Tuning a minibinder against a DUF5680 protein

The target is a DUF5680 domain-containing protein, and the sequence used here may be just one domain of it. The binding site is a patch of strands, flanked by loops and one face of a helix.

Target sequence: MDKKIIDFLIKAKQKTYAGKGAETASSRKKSHDLAYCENNFMYYDTYLGGEKFAGEEALWIADKPYWAMNYIGRVTGENFSGDFLREALLNVPFEKPFRGPEKYKNGSYEYTCSINGNFDWFQGKEIINFCGKSVYECYFHDGLIN

Starting design, a 68-residue helical minibinder: GLEDLSKAELEALMAQVNQQGQQADAAIKRLKASGDDSPEVKARIEELTKREVALSHEYFQYWVARLQ

The predicted pose of the binder on its target:
């Protein structure tokens, strides 16, 4: 995987949802859309919903779709913190630039993320626990697009 | 509106916003490399980051318009 592509993807993720980046105009009624562009790289994240949600992150290189990740998730407990989720996602690792790190803790919150595969083709699940009880889950998968 | 612009005009706008984005990114890199973590410098980095995001929104709008 090209280092420049991974560097851009991480920057884009950190400057959009995870970094509380401003939304752009909705592409579908009531969608939440975020975009970041640099040179010939373009990133777009669009989702529907709130506590139960589904969406897609996509990457274009030189006007051609290159990579996408679909996700679907839900809040499962009363003490869910969107700020904690964003904090975990800000720590996205270079080696696995999918969602958040394998593990991230802050106080009573613990984020975990497991994946099967690589940037070319993977599936994964992230969970947030509060005091040992699950309050959030999200499933995702990705692949290279041509 | 954007639907009245030619493909060449849209490509020129895309190049302009891309150049402005590169300038903002370079300024952010210089500020981060300075080692100055004062509230004033942090606020400047945040302002430049918001500018990069806004320029990205413009770029994407021009890009979509050019495809039509």
């Amino acid at each position: 995987m090209d280092k420049k592509i991974i560097d851009f993807l991480i920057k884009a993720k950190q400057k959009t949802y995870a970094g509380k980046g401003a939304e752009t105009a909705s592409s579908r009624k009531k969608s939440h859309d975020l975009a970041y562009c640099e040179n010939n790289f373009m990133y777009y994240d669009t989702y529907l919903g709130g506590e139960k949600f589904a969406g897609e992150e996509a990457l274009w290189i030189a006007d051609k779709p290159y990579w996408a990740m679909n996700y679907i998730g839900r809040v499962t407990g009363e003490n869910f913190s969107g700020d904690f989720l964003r904090e975990a996602l800000l720590n996205v690792p270079f080696e696995k630039p999918f969602r958040g790190p394998e593990k991230y803790k802050n106080g009573s919150y613990e984020y975990t993320c497991s994946i099967n595969g690589n940037f070319d083709w993977f599936q994964g699940k992230e969970i947030i626990n509060f005091c040992g009880k699950s309050v959030y889950e999200c499933y995702f998968h990705d692949g290279l697009i041509n | 509106g954007l639907e009245d612009l030619s493909k060449a005009e849209l490509e020129a706008l895309m190049a302009q916003v891309n150049q402005q984005g590169q300038q903002a990114d370079a300024a952010i890199k210089r500020l981060k490399a300075s080692g100055d973590d004062s509230p004033e410098v942090k606020a400047r980095i945040e302002e430049l980051t918001k500018r990069e995001v806004a320029l990205s929104h413009e770029y994407f709008q021009y890009w979509v318009a050019r495809l039509q």

Every structure and binding outcome here is computed, and none is measured. Each mutant is built on the running best and compared with it.

The binder's His57, on its second helix, packs against target Ala22, Thr24 and Ala35. Where does H57T belong: stronger binder, weaker binder or no change? A much weaker binder, by prediction, with no reliable placement on the target. Threonine is probably too short to replace the ring, and the starting design stays.

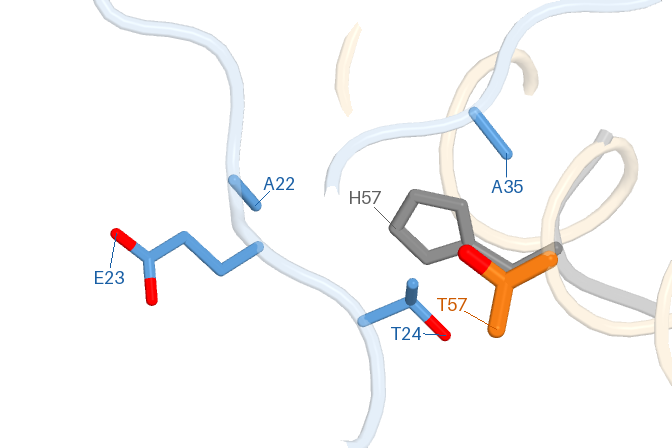
H57T beside target Ala22, Glu23, Thr24 and Ala35, with the old side chain gray, the new one orange and target residues blue. Each close-up shows one of several predicted models, with close polar atoms joined by dashes; the text follows the consensus of the predictions, so the two can differ.

On the same helix, Glu52 forms a salt bridge with target Lys15, and Tyr59 rests on target Cys37 and Met42. Would E52L with Y59W give the target a stronger partner? No, a far weaker one is predicted, with no dependable binding mode. Leucine cannot pair with lysine, and tryptophan may be too bulky, but either could be responsible.

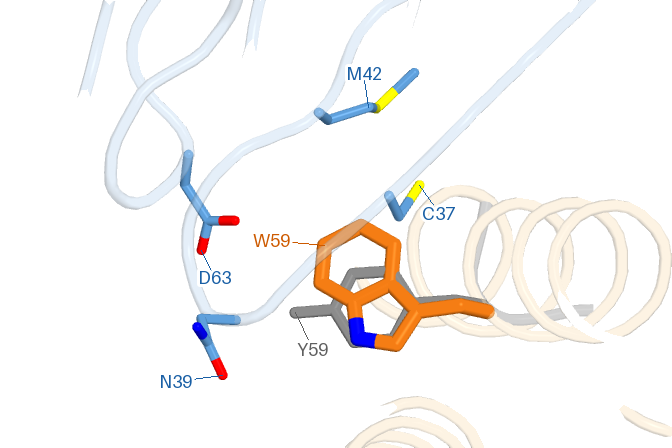
Y59W near target Cys37, Asn39, Met42 and Asp63.

Asp25, on the binder's first helix, pairs with target Lys11 close to the like-charged Glu38, while the binder's Phe60 lies on target Met42 and Tyr44. Would binding be better or worse after D25E and F60W? Better, the prediction says, and this becomes the running best. Glu25 packs against Lys11 and forms salt bridges to both Lys11 and Lys15. The new tryptophan keeps the old contacts and adds the target's own Trp60. Extra reach plausibly helps at either position.

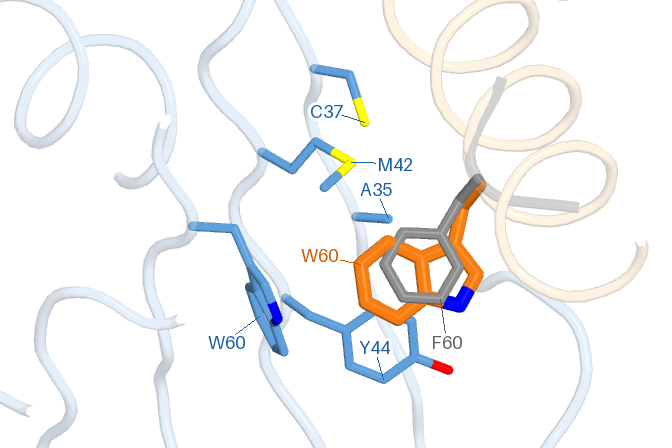
F60W among target Ala35, Cys37, Met42, Tyr44 and Trp60.

Glu25 now bridges those lysines, and the binder's Arg66 pairs with target Asp63. What are E25K and R66Q likely to do to binding? Likely diminish it sharply, and the model finds no convincing complex. Together they remove the salt bridges at both positions and put a positive charge beside the target's lysines, where repulsion would be expected.

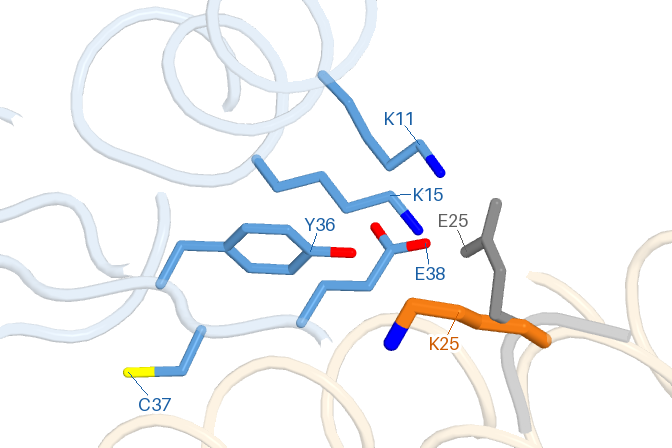
E25K near target Lys11, Lys15, Tyr36, Cys37 and Glu38.

The binder's Gln22 hydrogen-bonds to target Asn39, and Glu52 still pairs with target Lys15. Do Q22L and E52Q improve binding? Yes, by prediction, and both are carried forward. Leu22 packs against target Glu38 and Asn39, Gln52 hydrogen-bonds to Lys15 and Tyr36, and the binder's Asn18 gains a hydrogen bond to Asn39. An amide can both donate and accept hydrogen bonds, which may suit position 52, though the credit cannot be divided.

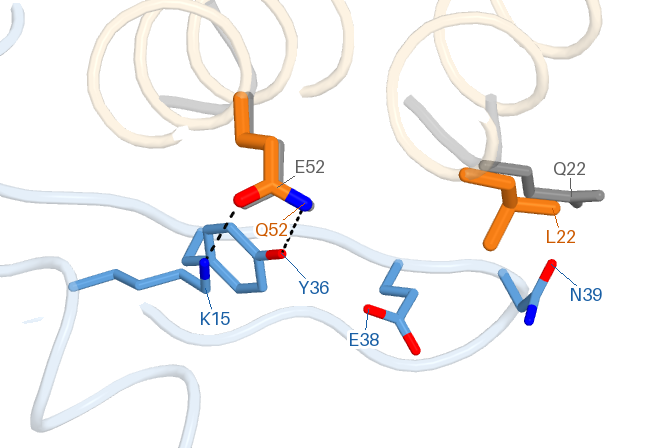
E52Q and Q22L with target Lys15, Tyr36, Glu38 and Asn39.

Leu22 sits against target Glu38 and Asn39, and the binder's Trp60 against target Met42, Tyr44 and Trp60. What happens if we go with L22Y and W60Y? Predicted binding gets much weaker. Tyr22 makes no lasting contact, Tyr60 misses the target's tryptophan, and Asn18 loses its added hydrogen bond. The loss may come from loosening both helices at once.

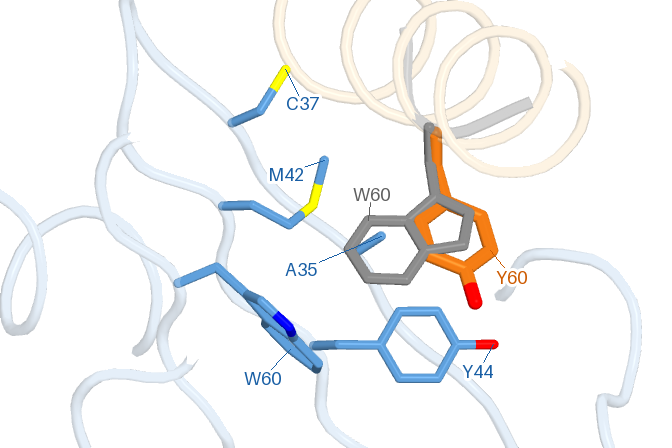
W60Y among target Ala35, Cys37, Met42, Tyr44 and Trp60.

The binder's Ser56 nestles against target Tyr36 and Cys37, hydrogen-bonding to the Cys37 backbone, while Glu25 spans the target's lysines. Is E25D with S56R stronger, weaker or unchanged? Much weaker in the prediction, which cannot settle on a pose. Aspartate already sat at position 25 in the starting design, so suspicion falls on arginine crowding a serine-sized space.

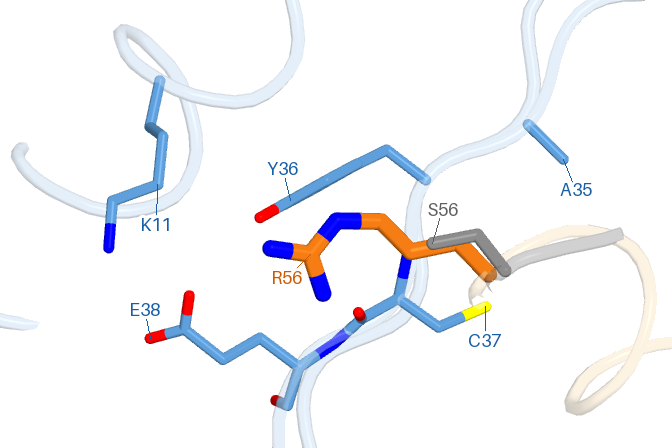
S56R, laid onto the earlier design's pose, near target Lys11, Ala35, Tyr36, Cys37 and Glu38.

Glu25 still reaches both lysines, and the binder's Trp60 covers target Met42, Tyr44 and Trp60. Could E25D with W60H make a stronger partner? No, an equivalent one is predicted, so the running best stays. Asp25 keeps only the Lys11 bridge, and His60 trades the target's tryptophan for Ala35. Elsewhere, Gln52 gains packing on Lys15, while binder Ser56 and Trp63 lose packing on Cys37 and Asp63 respectively. The contacts do not explain why this evens out, but the result adds to the suspicion of Arg56.

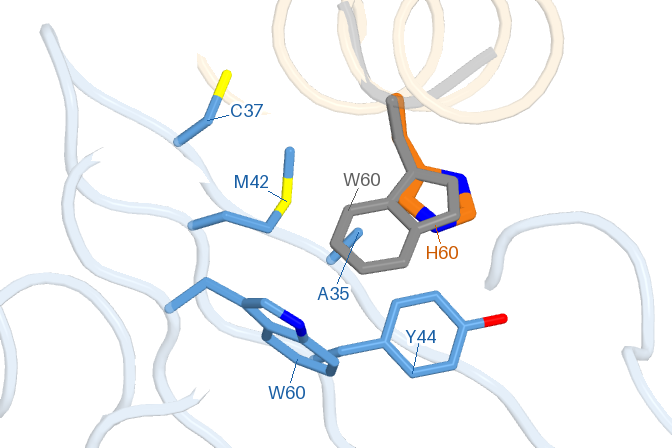
W60H among target Ala35, Cys37, Met42, Tyr44 and Trp60.

In the running best, His57 touches target Ala22 and Thr24, and Trp60 keeps its hydrophobic patch around target Met42. Would the binder do better or worse with H57N and W60F? Worse, apparently, in the model. Asn57 retains only Thr24, and Phe60 only Met42 and Tyr44. Both smaller side chains cover less of the target, a plausible cause.

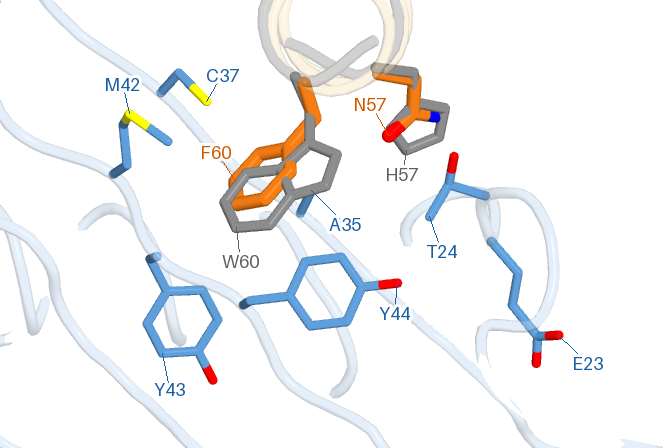
W60F and H57N with target Glu23, Thr24, Ala35, Cys37, Met42, Tyr43 and Tyr44.

The binder's Asn18 hydrogen-bonds to target Asn39, backbone included, and Gln52 to target Lys15 and Tyr36. What is the likely effect of N18L and Q52S? Likely a steep drop in computed binding. Leu18 packs on target Glu38 but cannot replace the hydrogen bonds, and Ser52 only grazes Tyr36. Leu22 loses its packing too, as does Glu25 against Lys11, suggesting that the lost polar links helped seat the first helix.

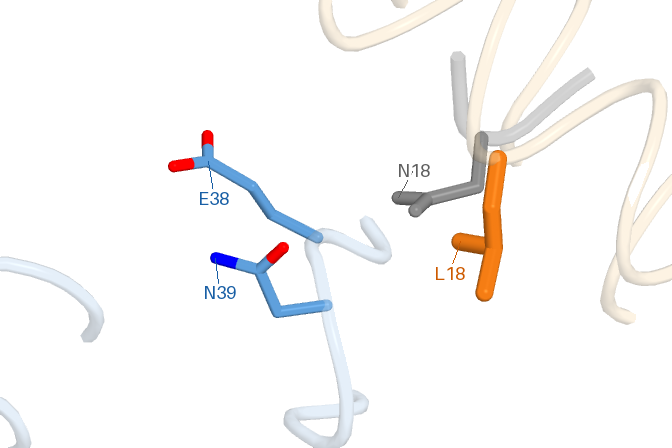
N18L beside target Glu38 and Asn39.

The binder's Tyr59 still lies on target Cys37 and Met42. Does Y59I improve binding? Yes, it is predicted to, and it joins the running best. Ile59 keeps both contacts, and the neighboring Trp60 now also reaches target Ala35 and Cys37, although Leu22 stops packing on Asn39 and Trp63 on Asp63. The compact side chain may let the tryptophan settle more closely against the strands.

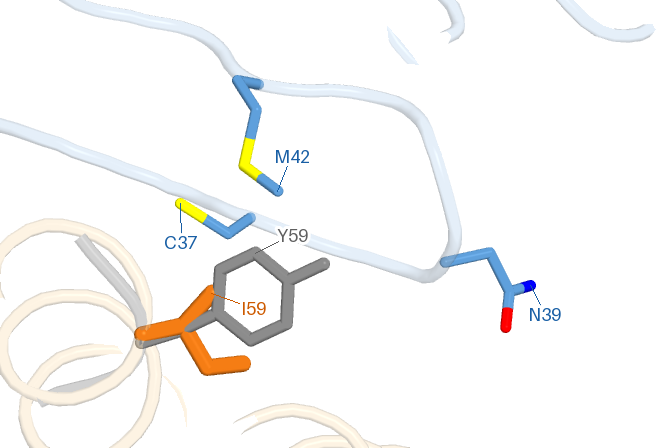
Y59I near target Cys37, Asn39 and Met42.

Met14, on the binder's first helix, only brushes target Met42. His57 packs on target Ala22 and Thr24 and now hydrogen-bonds to the Ala22 backbone. What happens with M14L and H57M? Modelled binding gets far weaker, with no trustworthy pose. Methionine has neither the ring nor its hydrogen-bond donor, making it the likelier cause, though Leu14 is not tested alone.

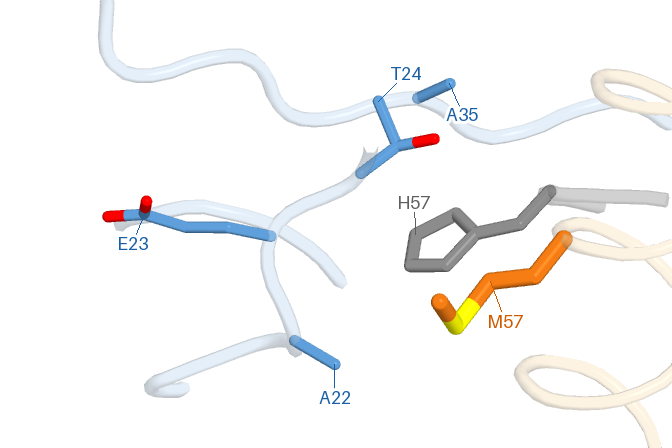
H57M beside target Ala22, Glu23, Thr24 and Ala35.

Glu25 pairs with target Lys11 and Lys15, while Gln52 hydrogen-bonds to Lys15 and Tyr36 and packs on the latter. Which bin takes E25Q with Q52L: stronger, weaker or no change? Much weaker, as predicted, and no clear complex emerges. Lys15 would lose both an acidic partner and a hydrogen bond, which may be more than this charged edge tolerates.

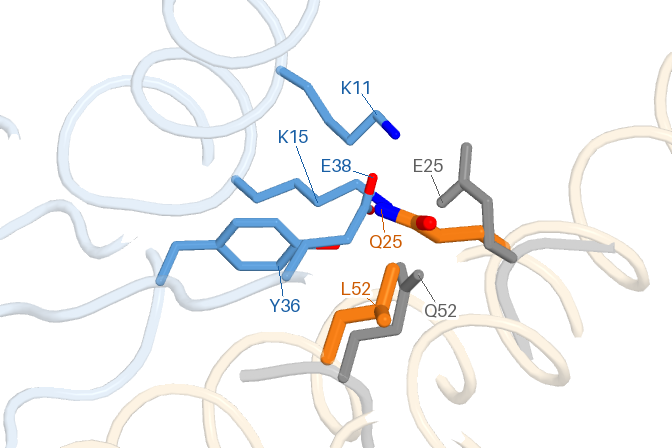
E25Q and Q52L, laid onto the earlier design's pose, with target Lys11, Lys15, Tyr36 and Glu38.

The binder's Asn18 holds target Asn39, and His57 holds the loop at target Ala22 and Thr24. Would N18Q and H57Y offer the target a stronger partner? No, a much weaker one is expected, and its position is uncertain. Glutamine keeps the amide and tyrosine keeps a ring, but both are longer, so these contacts may depend on exact geometry.

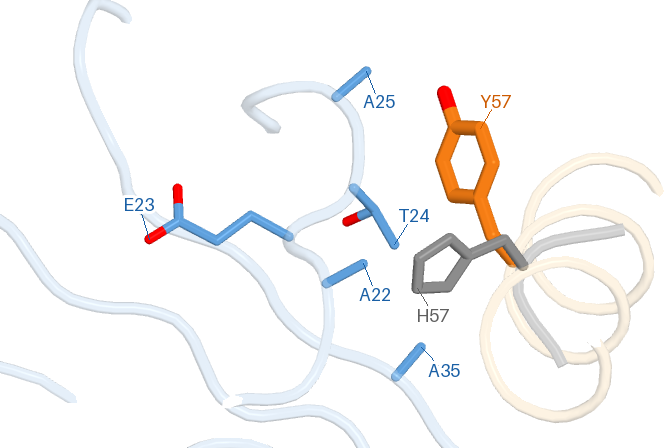
H57Y beside target Ala22, Glu23, Thr24, Ala25 and Ala35.

Leu22 leans on target Glu38, while the binder's Trp63 packs on target Met42 and Trp60 and hydrogen-bonds to Asp63. Is binding better or worse after L22M and W63Y? Worse, according to the model. Met22 only skims Asn39. Tyr63 packs on Met42 and Asp63 but loses the hydrogen bond and the target's tryptophan. The binder's Ile59 and Trp60 also shed contacts, hinting that these neighbors pack as a unit.

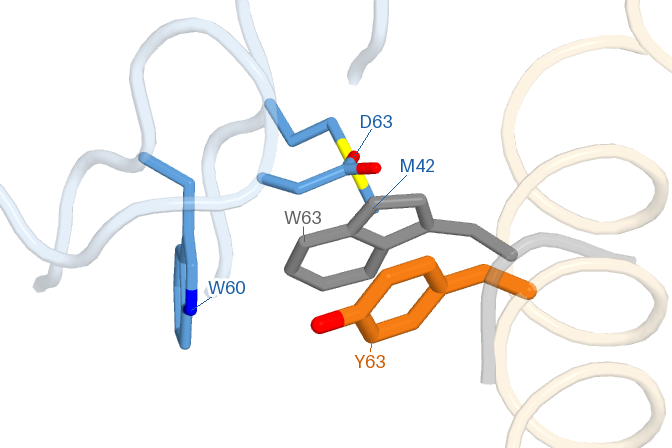
W63Y near target Met42, Trp60 and Asp63.

The binder's Trp60 now spans target Ala35, Cys37, Met42, Tyr44 and Trp60, while its Leu67 has no consistent contact. What are W60H and L67F likely to do? Likely diminish binding, the prediction suggests. Phe67 reaches target Asp63, but His60 misses Cys37 and the target's tryptophan, and Ile59 loses Met42. Since W60H appeared in a neutral mutant earlier, either it costs more beside Ile59, Phe67 is unfavorable, or its earlier partner masked a loss.

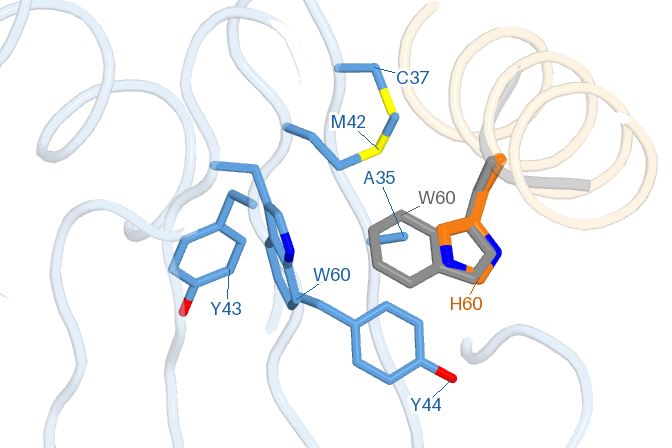
W60H among target Ala35, Cys37, Met42, Tyr43, Tyr44 and Trp60.

The best design overall carries Q22L, D25E, E52Q, Y59I and F60W. It is predicted to bind far better than the start, with a confidently modelled interface.

Final sequence: GLEDLSKAELEALMAQVNQQGLQAEAAIKRLKASGDDSPEVKARIEELTKRQVALSHEIWQYWVARLQ

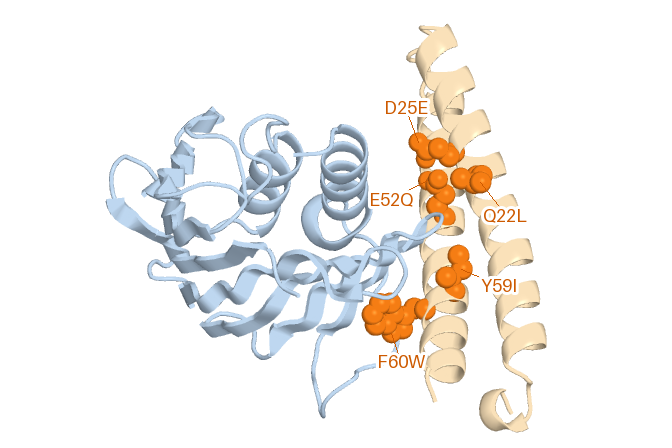
The final complex, with the target pale blue, the binder pale orange and side chains that differ from the start as orange spheres.

So what does this target want? The predictions favor a hydrophobic cluster around target Met42, made of a compact isoleucine at binder position 59 and tryptophans at 60 and 63, though histidine at 60 is tolerated in one setting. Beside it, they favor a small serine at 56, bonded to the target's Cys37 backbone, and histidine at 57 against the Ala22 loop. Every mutant replacing that histidine fares worse.

Around the rim, the predictions favor an acid at binder position 25 and glutamine at 52 facing the target's lysines, asparagine at 18 for Asn39, and leucine at 22 against Glu38, with Arg66 left paired to Asp63. They argue against bulk at 56 or 59, losing the negative charge at 25, and leucine in place of the polar side chains at 18 or 52. Most of these preferences come from paired mutations, so the cases for His57 and Ile59, each tested alone, are the firmest.